Side chain swaps in a minibinder against a STAS/SEC14 domain protein

The surface this binder covers is a hydrophobic patch of valines, prolines and a leucine, bordered by arginines and glutamates. It spans helices and loops of the target, a STAS/SEC14 domain-containing protein from Rhodocyclales.

Target sequence: MKFPAHGSAHIHREGQFLIAEIGGPWNAELIHYYRELMAEQVPAVAAQGPWGLILEIRGAALCPPEAVEGIRRGVVEHASNWRRICTAYVIAPDVEGYGVTDRVWRGIYAGIMPFDIFEHMADAREWTQRHLDAPPPA

Starting minibinder, 71 residues: MEKLELTEKDLEALRRMAERYSPEDRDILHDWYEFLESEFELSEEQREILRDVLGLTPEGVEEFYRRKRRR

Folding the sequences together gives this model.
């Protein structure tokens, strides 16, 4: 039995930034949909150079284990093969799971790419731009 | 990747979170339990505490997992 996607996802590109908004809680089907949206954007942005993701999480920072696994695989794939050099999450204090889930997210990116969590989009944008201005050696 | 440990601060935050869910959204609390059980290292005592914090029963959690295994 298949389940419908639960939650929301949107992605747009601003130069070498991909800006995603995900409204949780979300299920594995939504993460599959998100990865399809990413697949539509990533080849073009990667062709132009290194890029960064900013992911704004709204509502709840919650997903089932199979969705977390999908995120892990996507992070490794995009770092290794598609030139993603950094990721910033934007999580405001009113998001369900704020503070509790931070260590989960940090663990996914540890040793793979620069990662940090911000309460405000402006701080995430500034941080991401700094990494794009001084990308790691290829 | 090593599993994390839930702290008392985490449990307090989860209790406040659970109080904000409506009765129609109670299935989401099982999803929270599954996520936390998969990402954090929990003793049986900690599983009991987490279930209480989220307003779940051992029977409800077992039924939730049984339903998911059939997917």
């Amino acid at each position: 039995m298949k389940f419908p996607a639960h939650g929301s996802a949107h992605i747009h590109r601003e130069g070498q930034f991909l800006i995603a908004e995900i409204g949780g809680p979300w299920n594995a089907e939504l993460i599959h949909y998100y990865r399809e949206l990413m697949a539509e954007q990533v080849p073009a942005v990667a062709a132009q150079g290194p890029w960064g993701l900013i992911l704004e999480i709204r509502g709840a920072a919650l997903c089932p284990p199979e969705a977390v696994e999908g995120i892990r695989r996507g992070v490794v794939e995009h770092a290794s093969n598609w030139r993603r050099i950094c990721t910033a999450y934007v999580i405001a204090p009113d998001v369900e799971g704020y503070g509790v889930t931070d260590r989960v997210w940090r663990g996914i990116y540890a040793g793979i790419m620069p990662f940090d969590i911000f309460e405000h989009m402006a701080d995430a944008r500034e941080w991401t731009q700094r990494h794009l201005d001084a990308p790691p050696p290829a | 990747m090593e599993k994390l440990e839930l702290t008392e601060k985490d449990l307090e935050a989860l209790r406040r979170m659970a109080e904000r869910y409506s009765p129609e959204d109670r299935d989401i609390l099982h999803d929270w339990y599954e996520f936390l059980e998969s990402e954090f290292e929990l003793s049986e005592e900690q599983r009991e505490i987490l279930r209480d914090v989220l307003g779940l029963t051992p029977e409800g959690v077992e039924e939730f997992y049984r339903r998911k295994r059939r997917r």

All structures and binding outcomes here come from computation, not experiment. Each round edits the baseline, meaning the best design so far.

Round 1 swaps binder Asp10 to Trp and Phe35 to Arg. Predicted affinity falls sharply, and both are dropped. No reliable complex emerges. Asp10, in helix 1, normally pairs with target Arg103, while Phe35, in helix 2, sits among target Leu62, Val68 and Val104. Breaking that salt bridge or burying a charge could each be responsible.

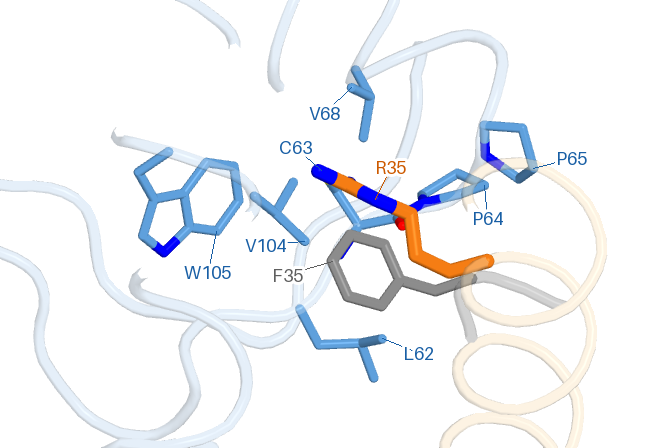
Phe35 to Arg, overlaid on the earlier pose, with the old side chain gray, the new one orange, and target residues including Leu62, Val68 and Val104 blue. The close-ups each come from a single predicted structure, whose polar contacts are dashed; the description keeps to bonds found in a majority of the models.

Round 2 tries Ile28 to Lys and Glu34 to Leu, and the modelled interaction gets much weaker, so neither stays. The original helix 2 residues rest against target Pro25 and Pro65, respectively. The variant cannot be placed with confidence, but lysine plausibly suits a nonpolar proline contact poorly.

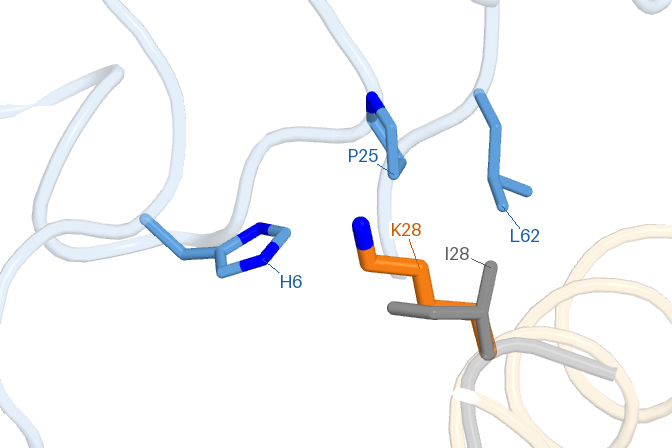
Ile28 to Lys, overlaid on the earlier pose, near target His6, Pro25 and Leu62.

Round 3 combines Met1 to His, Ala13 to Glu, Asp31 to Asn and Phe35 to Met. Predicted affinity rises, and all four enter the baseline. Glu13 reaches beyond the alanine to hydrogen bond with the target's Gly99 backbone, Asn31 meets target Pro64, and His1 grazes target Arg72. Flexible Met35 keeps the phenylalanine's partners and adds target Trp105. No single swap can take the credit.

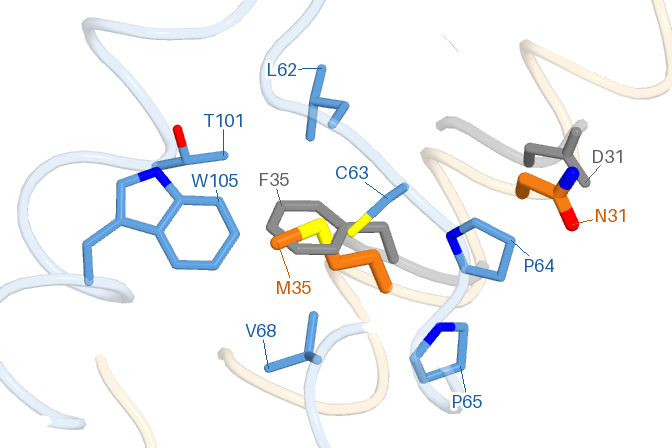
Phe35 to Met and Asp31 to Asn, with target Leu62, Pro64, Val68 and Trp105.

Round 4 changes Ile28 to Tyr, and the predicted effect is positive. Tyrosine keeps the contact with target Pro25, extends to Phe3 and Leu62, and hydrogen bonds to Glu96. A ring tipped with a hydroxyl seems well suited to this partly polar site, and it is carried forward.

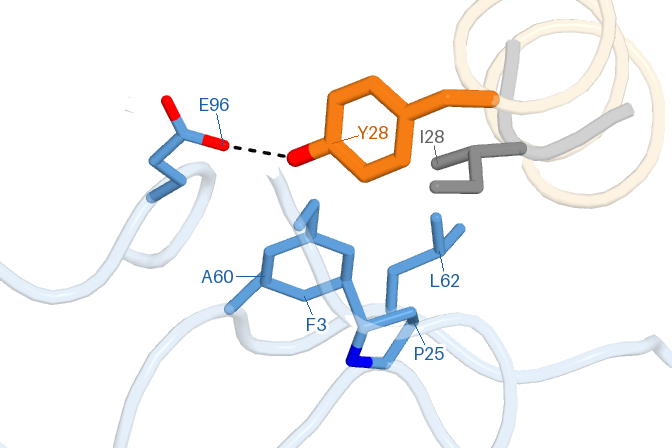
Ile28 to Tyr among target Phe3, Pro25, Leu62 and Glu96.

Round 5 swaps Glu39 to Tyr. Predicted affinity is far lower, so the glutamate stays. From helix 2, it forms a salt bridge with target Arg72 and leans on Val104. The variant has no dependable pose, though lost charge and added bulk are both reasonable suspects.

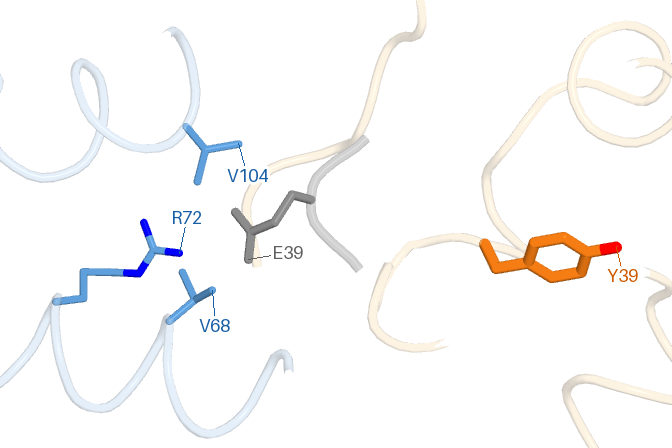
Glu39 to Tyr, overlaid on the earlier pose, near target Val68, Arg72 and Val104.

Round 6 pairs Leu6 to Phe with Tyr28 to Met. Predicted affinity is about unchanged, and the baseline holds. Loop position 6 makes no lasting contact either way. Met28 retains target Pro25 but gives up the tyrosine's other partners, while binder Met17 and Asn31 pick up contacts that may compensate.

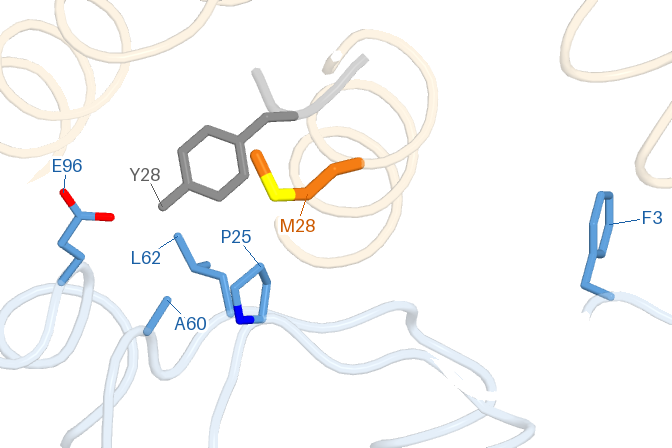
Tyr28 to Met, with target Phe3, Pro25, Leu62 and Glu96.

Round 7 makes Glu5 to Gly and Leu36 to Ile, and the modelled interaction gets weaker. Both are discarded. Position 5 still bonds through its backbone to target Arg103, and position 36 still skims target Val100, so their contacts explain little. Binder Asp10 does lose its packing against that valine.

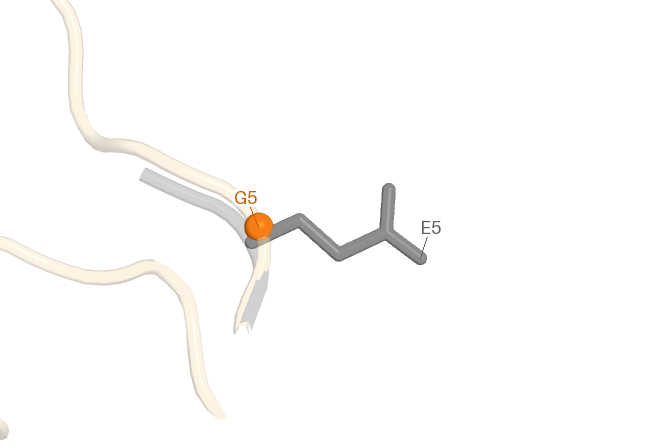
Glu5 to Gly, with no target residue near enough to draw.

Round 8 swaps Met17 to Ile and Trp32 to Ser. Predicted affinity is higher, and both are kept. Position 17 still touches target Glu96, while Ser32 retains only Leu62 of the tryptophan's target partners. Meanwhile binder Glu13 gains hydrogen bonds to the backbone of target Tyr98 and Val100. Removing the large ring may let helix 1 settle better, though neither swap is tested alone.

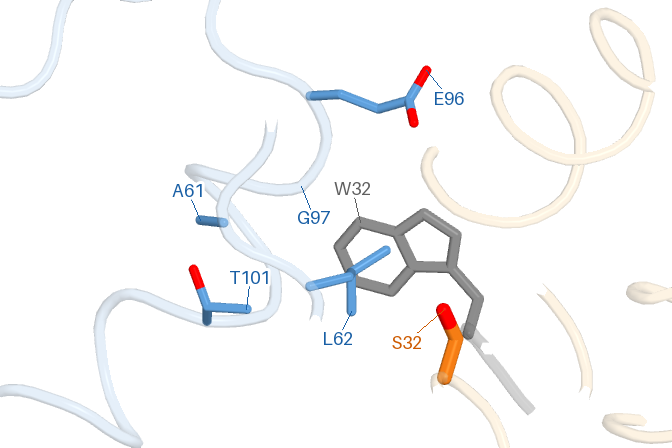
Trp32 to Ser beside target Leu62, Glu96, Gly97 and Thr101.

Round 9 takes Phe40 to Val, with a negative predicted effect. This loop residue trades target Val104 for Arg103, and binder Leu4 also loses hold of Val104. Valine is probably too short to cover that part of the patch, and Phe40 remains.

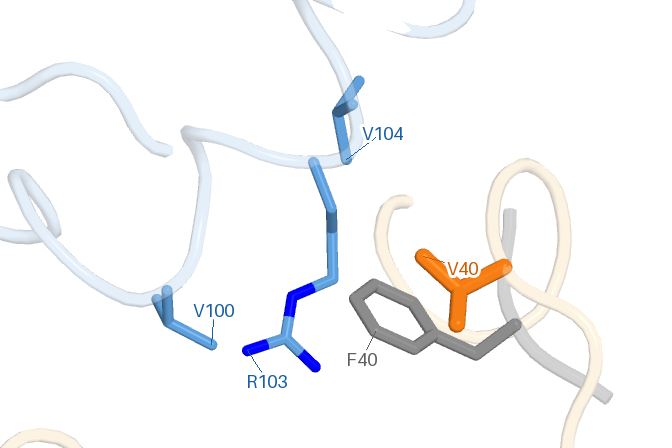
Phe40 to Val near target Val100, Arg103 and Val104.

Round 10 tries Asp10 to Gly with Met35 to His. Predicted affinity falls steeply, leaving the baseline in place. No trustworthy pose is found. As in round 1, the swaps remove target Arg103's acidic partner and put a polar group at the hydrophobic centre, so the two possible causes cannot be separated.

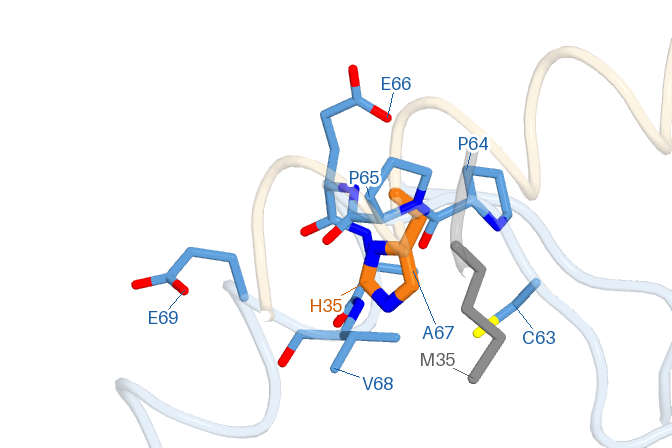
Met35 to His, overlaid on the earlier pose, near target Cys63, Pro65 and Val68.

Round 11 changes Glu13 to Phe, and the modelled interaction gets far weaker. The ring still packs against target Gly97, Gly99 and Val100, but the backbone hydrogen bonds vanish. A target helix begins here, and helix starts expose NH groups that welcome a carboxylate, which likely explains the loss. Glu13 stays.

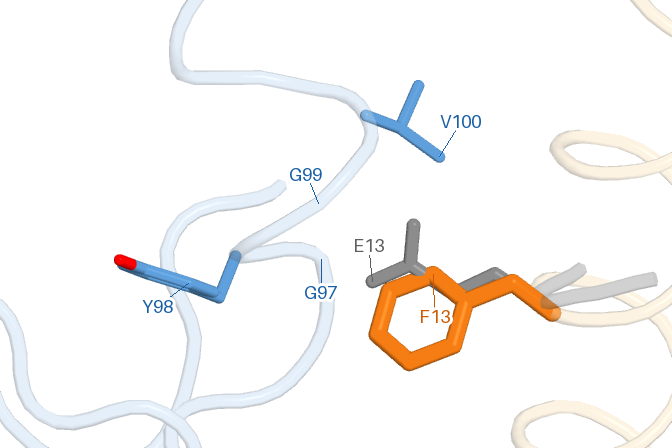
Glu13 to Phe against target Gly97, Tyr98, Gly99 and Val100.

Round 12 swaps Tyr21 to Lys. Predicted affinity rises, giving a new baseline. At this loop position, a hydrogen bond and packing with target Glu96 give way to a salt bridge, suggesting that the acid prefers a charged partner here.

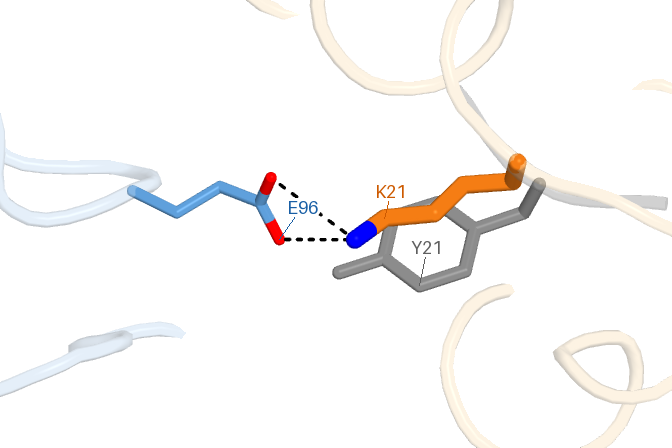
Tyr21 to Lys beside target Glu96.

Round 13 brings Arg20 to Lys, Leu50 to Ile and Tyr65 to Lys. The modelled interaction gets stronger, and all three carry forward. Their own contacts do not explain it: position 20 loses its salt bridge to target Glu96, and the others, in helices 3 and 4, make no stable contact. The benefit may be indirect, as binder Glu13 adds a bond to target Gly97's backbone and binder Phe40 reaches target Val100.

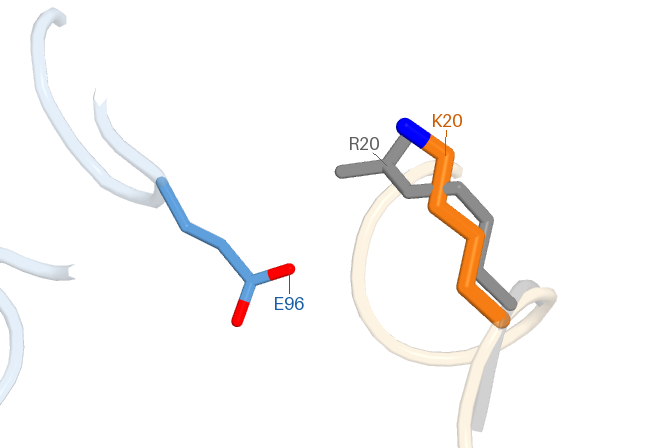
Arg20 to Lys, shown with target Glu96.

Round 14 combines Asp10 to Phe, Ser38 to Thr and Glu39 to Tyr. The predicted effect is strongly negative, and none is kept. Thr38 and Tyr39 add packing on target Pro65, but positions 10 and 39 lose their salt bridges, and binder Leu4 leaves target Arg103 and Val104. A new bridge from binder Glu2 to that arginine apparently cannot make up the difference.

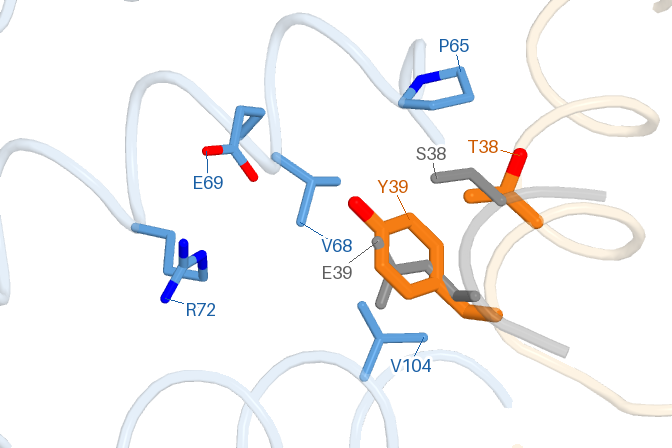
Glu39 to Tyr and Ser38 to Thr, with target Pro65, Val68, Arg72 and Val104.

Round 15 tests Glu34 to Leu alone. Predicted affinity holds about level, so Glu34 remains. Either residue lies against target Pro65, and removing the like charge near target Glu66 brings no evident gain. This points to Lys28 as the trouble in round 2, although the baseline has since changed.

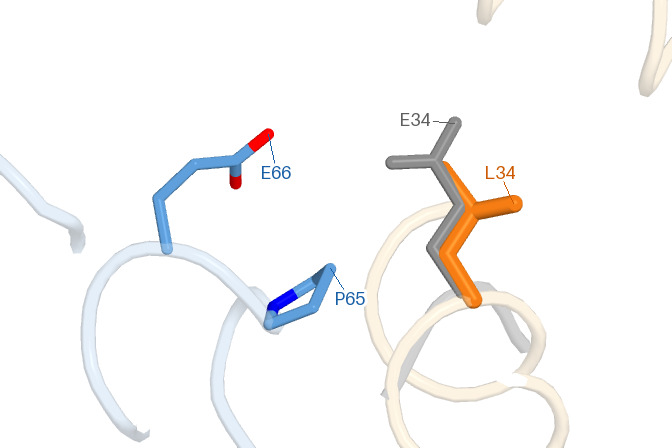
Glu34 to Leu beside target Pro65 and Glu66.

Round 16 swaps Asn31 to Tyr, and the predicted effect is roughly neutral. Both side chains contact target Pro64, and the larger ring finds no additional partner. The baseline keeps asparagine.

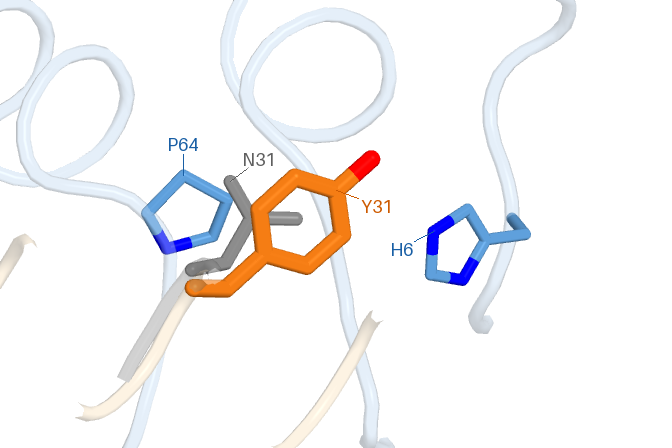
Asn31 to Tyr near target His6 and Pro64.

Round 17 makes Asp10 to Thr, Glu13 to His and Glu39 to Ser. Predicted affinity is lower, and the swaps are dropped. The salt bridges to target Arg103 and Arg72 disappear, and His13 bonds only to target Gly97. The setback is milder than in the rounds placing Phe, Tyr or Trp at these positions, hinting that bulk matters alongside charge.

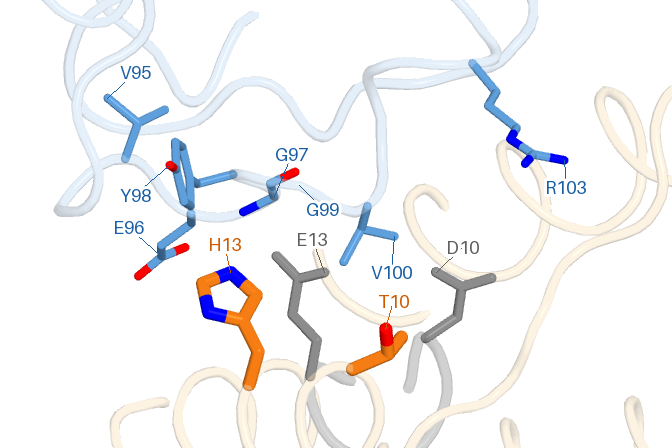
Glu13 to His and Asp10 to Thr, with target Gly97, Gly99, Val100 and Arg103.

The best design overall is the round 13 baseline, which also carries the swaps from rounds 3, 4, 8 and 12. Its predicted affinity is far higher than the starting design's, and its interface is modelled confidently.

Final sequence: HEKLELTEKDLEELRRIAEKKSPEDRDYLHNSYEMLESEFELSEEQREIIRDVLGLTPEGVEEFKRRKRRR

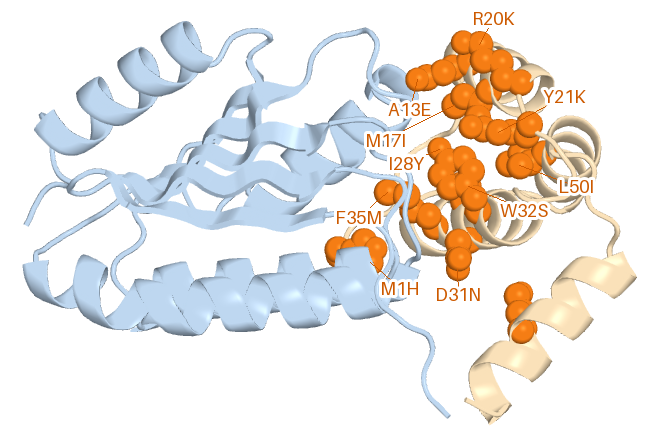
The final complex, with the target pale blue, the binder pale orange, and side chains that differ from the start as orange spheres.

For this target, the predictions favor a hydrophobic centre with well placed polar partners around it. Binder Met35 covers target Leu62, Val68 and Trp105, while Phe40 and Leu4 cover target Val104. Position 13 does best with glutamate, bonding to the target backbone from Gly97 to Val100. Around the edge, the models favor acids at binder positions 10 and 39, facing target Arg103 and Arg72, and lysine at 21, facing target Glu96. Position 28 suits tyrosine or possibly methionine, position 32 can be small, and 31 and 34 tolerate the single swaps tried. The predictions argue against replacing the acids at 10, 13 or 39 with large aromatics, against shrinking Phe40 and, less certainly, against lysine at 28 or a polar side chain at 35.